Tuning a minibinder against endoribonuclease L-PSP

The starting design is an 81-residue helical minibinder, modelled with its first, third and fourth helices against endoribonuclease L-PSP from Agaricomycetes. All structures and effects described here come from computation, not from experiment.

Target sequence: MASVQKINSDENPKHTHILSHATKVPGLIFLSGQTPVGQDGKVVAGGIKEHTAQCITNLGNVLKAAGSSWENVVKVNVYLKNMDDFGSMNEVYEKLLPAPKPARTCIQAAKLPNDVDVEIEAIAAY

Starting design: DPTEERAARLLFEFFVRVFGVDEELADEFVARGYARARRDGVDDDSVVAYILVAIVDDDSPELRRFRESRRRRGERAARRR

The predicted pose of the binder on its target:
Amino acid sequence: MASVQKINSDENPKHTHILSHATKVPGLIFLSGQTPVGQDGKVVAGGIKEHTAQCITNLGNVLKAAGSSWENVVKVNVYLKNMDDFGSMNEVYEKLLPAPKPARTCIQAAKLPNDVDVEIEAIAAY
Amino acid sequence: DPTEERAARLLFEFFVRVFGVDEELADEFVARGYARARRDGVDDDSVVAYILVAIVDDDSPELRRFRESRRRRGERAARRR
């Protein structure tokens, strides 16, 4: 029968009282959304490009801890504070993620945690 | 500086382990990116994001090697399914 593993990466800030960084079931891994924070839990310096890169980095850390990688991601959701950032976000996203790209949805959210400008979540195979 | 050495090692491991680039490319990204980050006064927790954006913005031979490496990993992953 399917087991459920709760996965956290030591490379990212943990919030285990309310979430795991990922849950892993046979065949699939569901990753919590990542905001653009560094290891100290603070939003990294820069604008939307640096913040997008940091979200991708944070998801990469969790993928590694879960035994997967960006090449095995099947779905991404991108949440923007302002859709005007779509072009700049895509510039980083396109160049940092491997081809072929996973399925994706991008929407503008009314408000994100800590009023950040981007949050990214993923689902991966393994 | 032990803190900078640890940060450089973590960045190298990230590029190799998470992004899957070869070690020579990871060394180049760390060496080049660290020099730029230090020149620009980038704090330690922002260095990874700074380096990744610098690589994206430079349209450099290193970026082309990076993208080719990621494309090949994606093709291998797709074939295994």
């Amino acid at each position: 029968m399917a087991s459920v593993q709760k996965i956290n990466s030591d490379e990212n800030p943990k919030h285990t009282h309310i979430l795991s960084h990922a849950t892993k079931v046979p065949g699939l891994i569901f990753l919590s959304g990542q905001t653009p924070v560094g290891q100290d839990g603070k939003v990294v310096a820069g604008g939307i490009k640096e913040h997008t890169a940091q979200c991708i980095t944070n998801l990469g850390n969790v993928l590694k801890a879960a035994g997967s990688s960006w090449e095995n991601v099947v779905k991404v959701n991108v949440y923007l504070k302002n859709m005007d950032d779509f072009g700049s976000m895509n510039e980083v996203y396109e160049k940092l993620l491997p081809a072929p790209k996973p399925a994706r949805t991008c929407i503008q959210a009314a408000k994100l945690p800590n009023d950040v400008d981007v949050e990214i979540e993923a689902i991966a195979a393994y | 500086d032990p803190t900078e050495e640890r940060a450089a090692r973590l960045l190298f491991e990230f590029f190799v382990r998470v992004f899957g680039v070869d070690e020579e490319l990871a060394d180049e990204f760390v060496a080049r990116g660290y020099a730029r980050a230090r020149r620009d006064g980038v704090d330690d927790d922002s260095v990874v994001a700074y380096i990744l954006v610098a690589i994206v913005d430079d349209d450099s031979p290193e970026l082309r090697r990076f993208r080719e490496s990621r494309r090949r990993r994606g093709e291998r992953a797709a074939r295994r399914r």

The binder's F14, V18, F19, V48 and L52 cover a patch formed by the target's A53, T57, G60 and L96. Around it, binder D57, R67 and R73 form salt bridges with target K49, E94 and E71, respectively. Each new design mutates the best binder so far, called the baseline, and is compared with it.

What does A49N+L63Y do? Predicted binding is greatly reduced, and no reliable pose emerges. Binder A49, in helix 3, rests against target E50, while L63 in helix 4 has no steady partner. Asparagine may crowd the interface, though either mutation could be responsible.

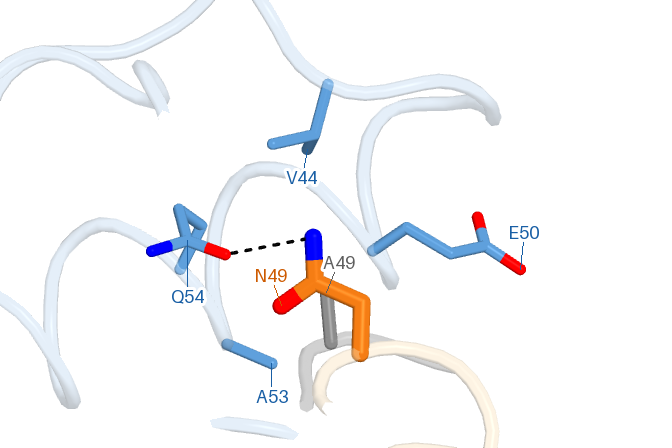
A49N with target V44, E50, A53 and Q54, showing the old side chain in gray, the new one in orange and the target's residues in blue. The close-ups each come from a single predicted structure, whose polar contacts are dashed; the discussion ignores those that don't recur across predictions.

How does F14I+Y50A fare? The modelled interaction gets much stronger, making this the new baseline. In binder helix 1, isoleucine touches target T57 as phenylalanine did, while position 50 in helix 3 has no steady target contact before or after. Both mutations remove aromatic bulk, but these contacts do not explain the gain or show which deserves credit.

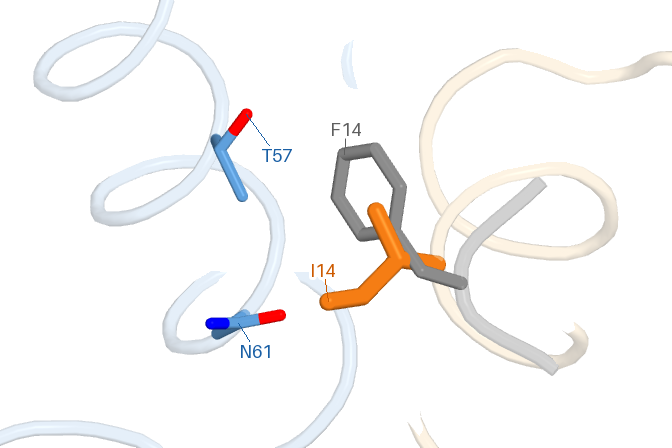
F14I beside target T57 and N61.

What about R70E+R73S in helix 4? It is expected to reduce affinity sharply. Binder R70 hydrogen-bonds to the backbone of target L96 and touches P98, while R73 pairs with target E71. Glutamate cannot donate that hydrogen bond and serine cannot form the salt bridge, which may be why the pose becomes uncertain.

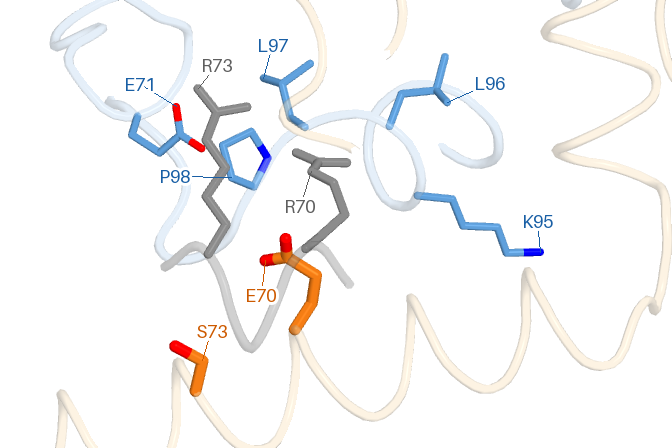
R70E+R73S overlaid on the baseline pose, near target E71, L96 and P98.

What happens with V18F+L52A? Predicted binding falls steeply, with no dependable pose. Binder V18 lies against target G60, and binder L52 against target A53 and L96. Glycine allows a close approach that a phenyl ring may obstruct, while alanine removes much of leucine's nonpolar surface.

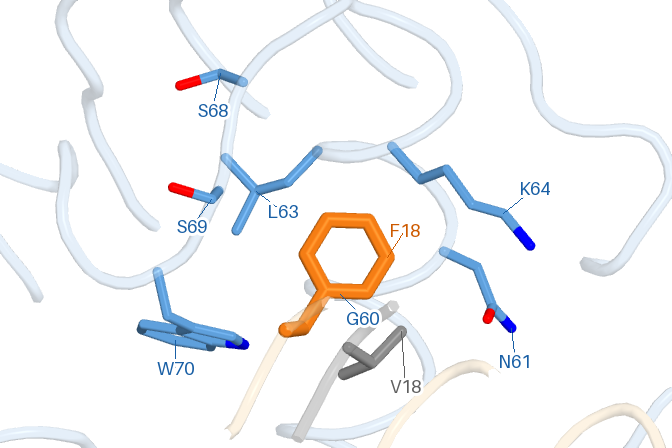
V18F near target G60, N61, K64 and W70.

How does helix 3 take D45G+V53N? The modelled interaction gets far weaker, and the binder's placement is unclear. Binder D45 touches the like-charged target D40, and binder V53 leans on target K49 and E50. Any relief from repulsion may be outweighed by glycine loosening the helix or asparagine spoiling a nonpolar contact.

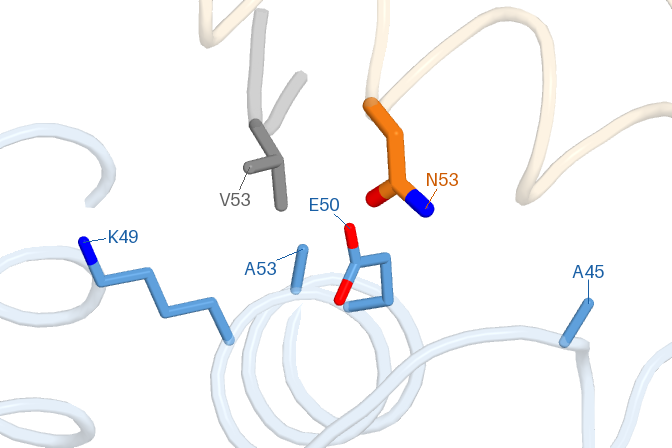
V53N overlaid on the baseline pose, near target K49 and E50.

What follows from F19R+F66Y? A large loss of affinity is predicted, without a trustworthy pose. Both binder phenylalanines, from helices 1 and 4, meet target L96, and F19 also reaches target I56. A charge and a hydroxyl plausibly suit this hydrophobic patch poorly.

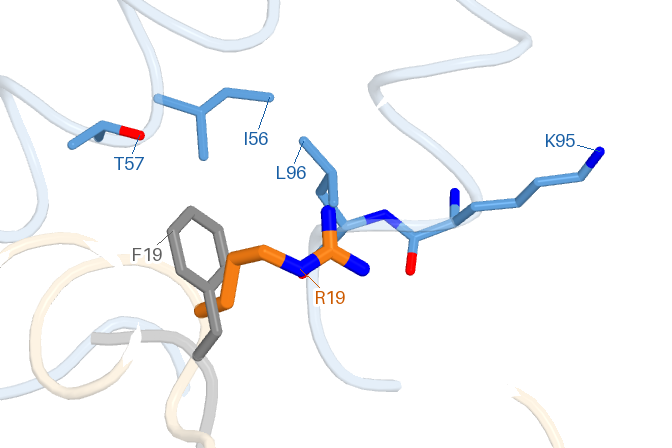
F19R overlaid on the baseline pose, near target I56 and L96.

Does R17W+S46A change anything? Predicted binding is reduced. In binder helix 1, tryptophan keeps arginine's contact with target K64. Binder S46 sits against the target's V44 and A45 and hydrogen-bonds to the A45 backbone, whereas alanine only grazes that loop. The missing hydroxyl is a likely cause, though it is not tested alone.

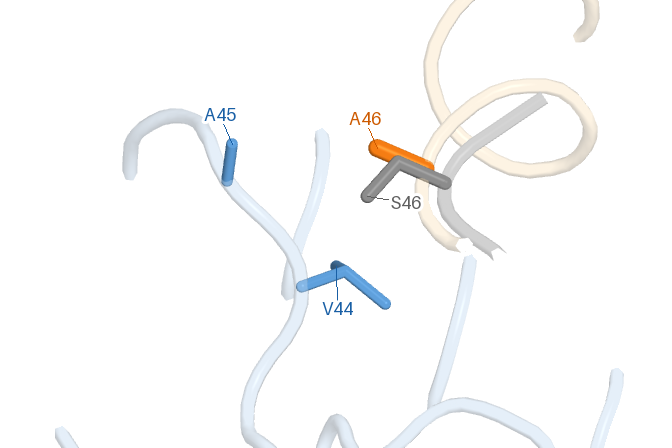
S46A beside target V44 and A45.

Where does E13R+V53E lead? The modelled interaction weakens greatly, leaving no clear pose. Binder E13, in helix 1, has no steady target partner, but V53 contacts target K49 and E50. Although glutamate might pair with the lysine, it could also be repelled by E50.

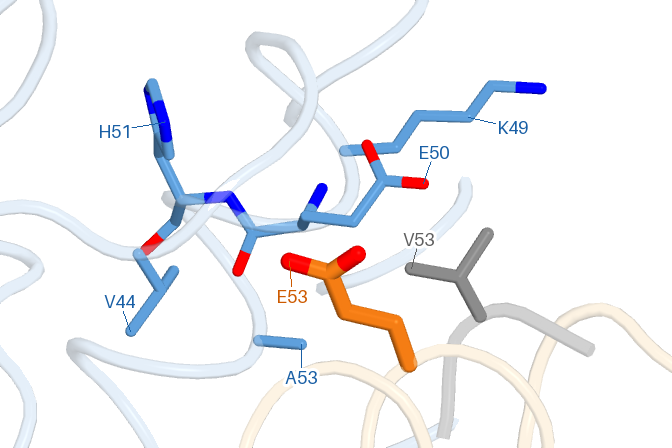
V53E overlaid on the baseline pose, near target K49, E50 and A53.

What is the effect of S46L+A49H? It is expected to reduce affinity severely, and the binder cannot be placed reliably. Leucine cannot reproduce serine's hydrogen bond to target A45, and histidine puts a ring where alanine meets target E50. This face of helix 3 may lack room for larger side chains.

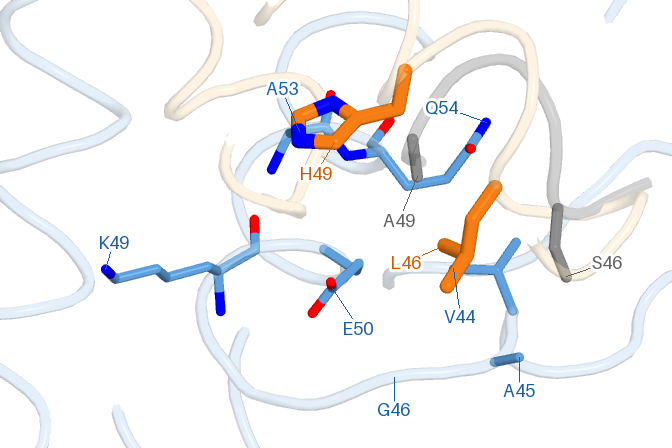
S46L+A49H overlaid on the baseline pose, near target V44, A45 and E50.

And V18I+A49S? Predicted binding is much reduced. Binder I18 keeps target G60 and adds K64, while S49 still meets target E50. Elsewhere, binder V48 loses target T57, binder V56 loses its backbone hydrogen bond to target K95, and binder R17 brings its positive charge near K64. Even small additions seem able to shift the fit.

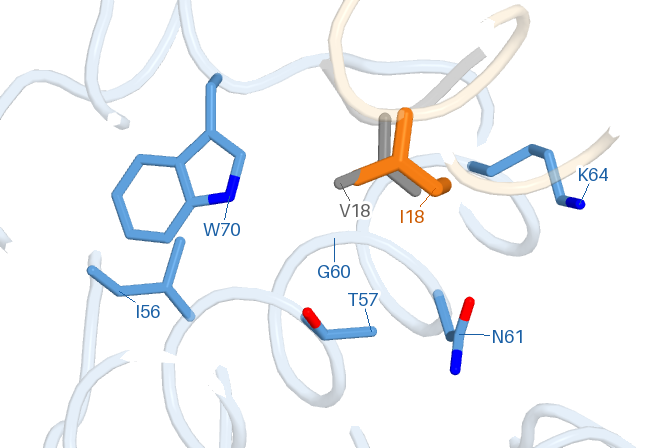
V18I near target T57, G60 and K64.

How does V18F+A50R compare? The modelled interaction is far weaker, with no settled pose. Phenylalanine again replaces the valine facing target G60, while arginine replaces a binder alanine with no steady contact. Two losses involving V18F suggest crowding, although neither isolates it.

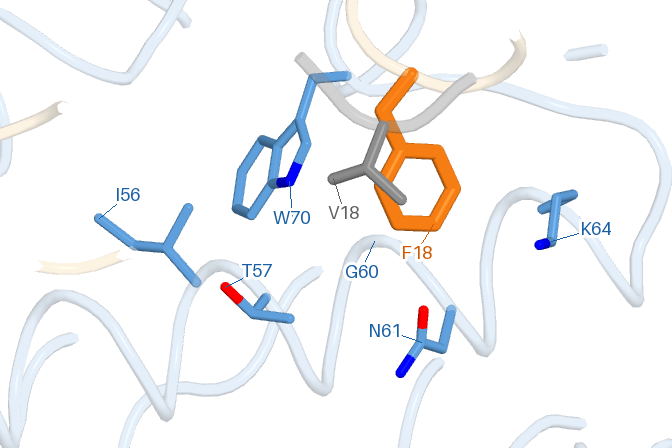
V18F overlaid on the baseline pose, near target G60, K64 and W70.

What comes of R17Q+D57Q? Expected affinity drops sharply, and the pose is uncertain. Binder R17 touches target K64, while binder D57, in helix 3, pairs with target K49 close to the acidic E91. Neutral glutamine gives up that salt bridge, which may matter more than easing repulsion from E91.

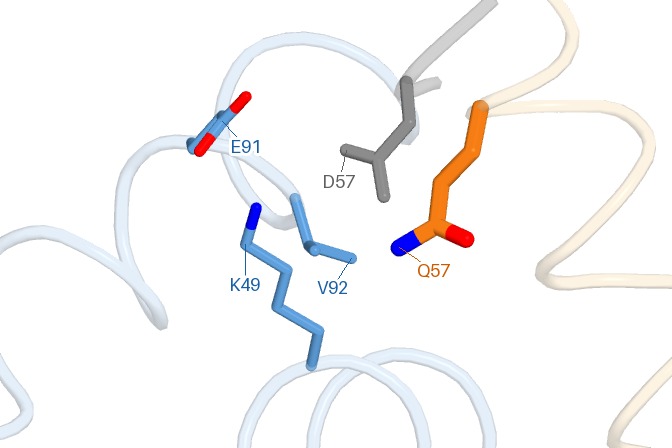
D57Q overlaid on the baseline pose, near target K49, E91 and V92.

What does L10A+D57Y bring? Predicted binding is greatly reduced. In binder helix 1, alanine loses leucine's faint contacts with target E11 and Q39. Tyrosine lies against target K49, E91 and V92 and hydrogen-bonds to E91, but the salt bridge disappears. So do binder V56's hydrogen bond to target K95 and binder F66's contact with target L96. The new contacts apparently fail to compensate.

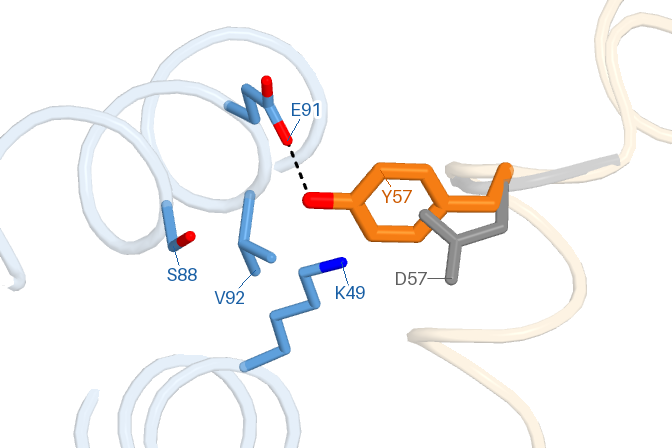
D57Y among target K49, S88, E91 and V92.

How does L10G+R70Y turn out? The modelled interaction gets much weaker, and no reliable pose is found. Binder L10 only brushes the target, but glycine could destabilize helix 1. Tyrosine may also be unable to reproduce arginine's hydrogen bond to the backbone of target L96.

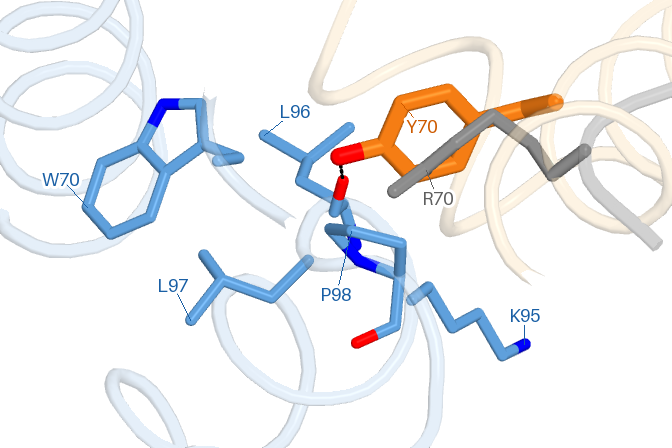
R70Y near target K95, L96 and P98.

What happens with I51V+G74S? It is expected to enhance affinity and becomes the baseline. Neither binder position, in helices 3 and 4, has a steady target contact before or after. Binder R70 gains a hydrogen bond to the backbone of target K95 and leaves P98, while binder L52 loses target L96. The benefit may be indirect, through how the helices settle.

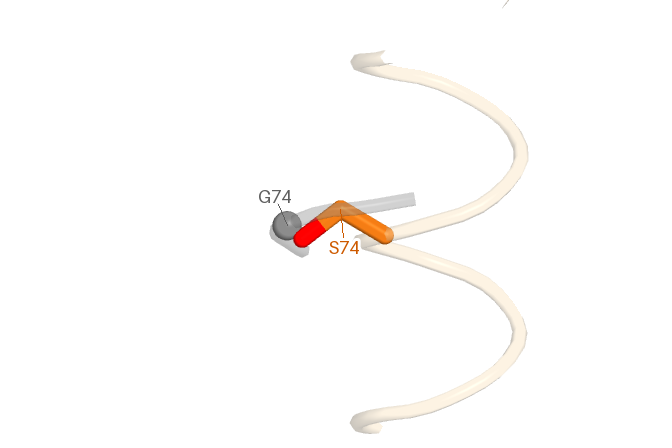
G74S, with no target residue close enough to be drawn.

How does Y34M+A49P fare? Predicted binding falls far below the baseline. Binder position 34, in helix 2, has no steady target contact either way. Proline keeps target E50 and adds V44 and Q54, and binder R6 gains contacts with target E11 and Q39. However, binder I14, R17 and V18 lose target T57, K64 and G60, respectively. Proline may distort helix 3 and tilt the binder.

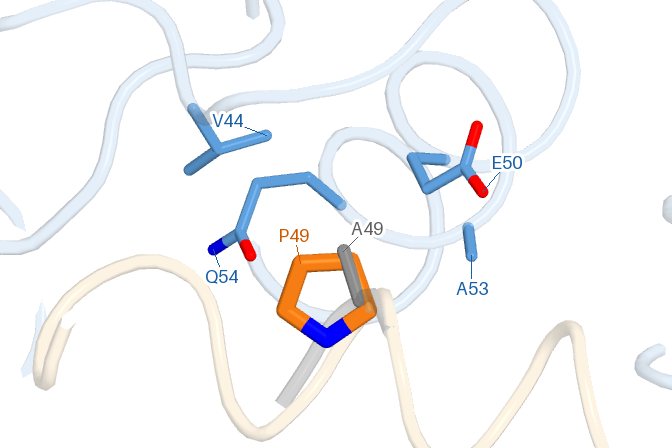
A49P near target V44, E50, A53 and Q54.

What about F19N+V53A? The modelled interaction weakens greatly, without a dependable pose. Binder F19 covers target I56 and L96, and binder V53 rests on target K49 and E50. Both replacements offer less nonpolar surface, which probably undermines the packing.

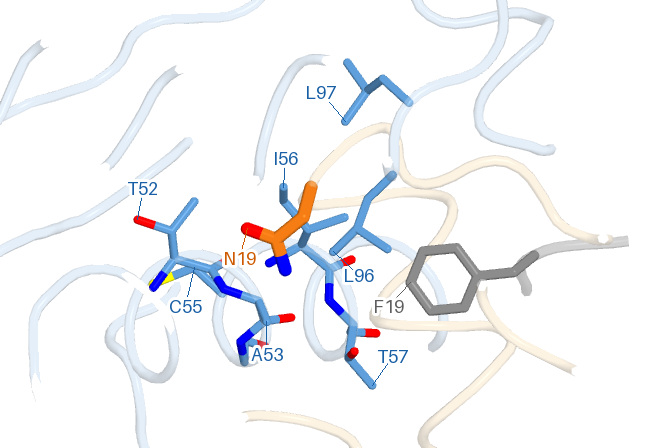
F19N overlaid on the baseline pose, near target I56, T57 and L96.

The best design overall carries F14I+Y50A+I51V+G74S. Its predicted binding is much improved over the start, and its interface is modelled with confidence.

Final design: DPTEERAARLLFEIFVRVFGVDEELADEFVARGYARARRDGVDDDSVVAAVLVAIVDDDSPELRRFRESRRRRSERAARRR

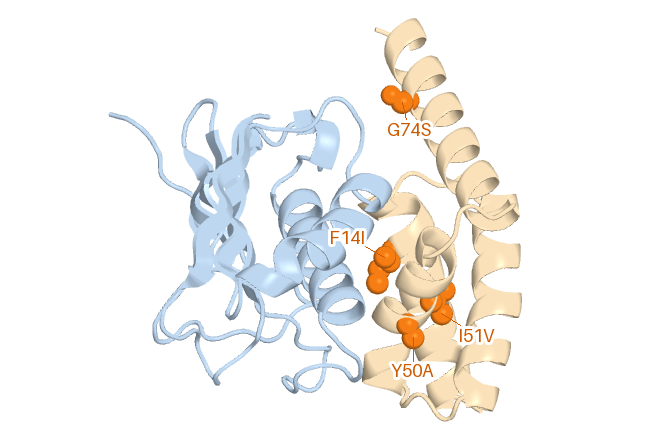
The whole final complex, with the target pale blue, the binder pale orange and the side chains of F14I+Y50A+I51V+G74S as orange spheres.

What does this target want from a binder? The predictions favor a closely fitting nonpolar face: binder I14 and V48 on target T57, binder F19 on target I56 and L96, binder L52 on target A53, and binder V56 and F66 on target L96. Compact side chains appear to suit the close approaches, with binder V18 facing target G60 and binder A49 and V53 facing target E50.

Around that face, the predictions favor serine at binder position 46 for the backbone of target A45, aspartate at 57 for target K49, and arginine at 70 for the backbones of target K95 and L96. The favored design also has smaller side chains at binder positions 50 and 51 and serine at 74, all without steady target contacts. The predictions argue against added bulk at binder positions 18 and 49, polar replacements at 19 and 53, new glycines or prolines in the contacting helices, and removal of the polar anchors. Because the mutations all come in pairs, each preference at a single position remains an inference.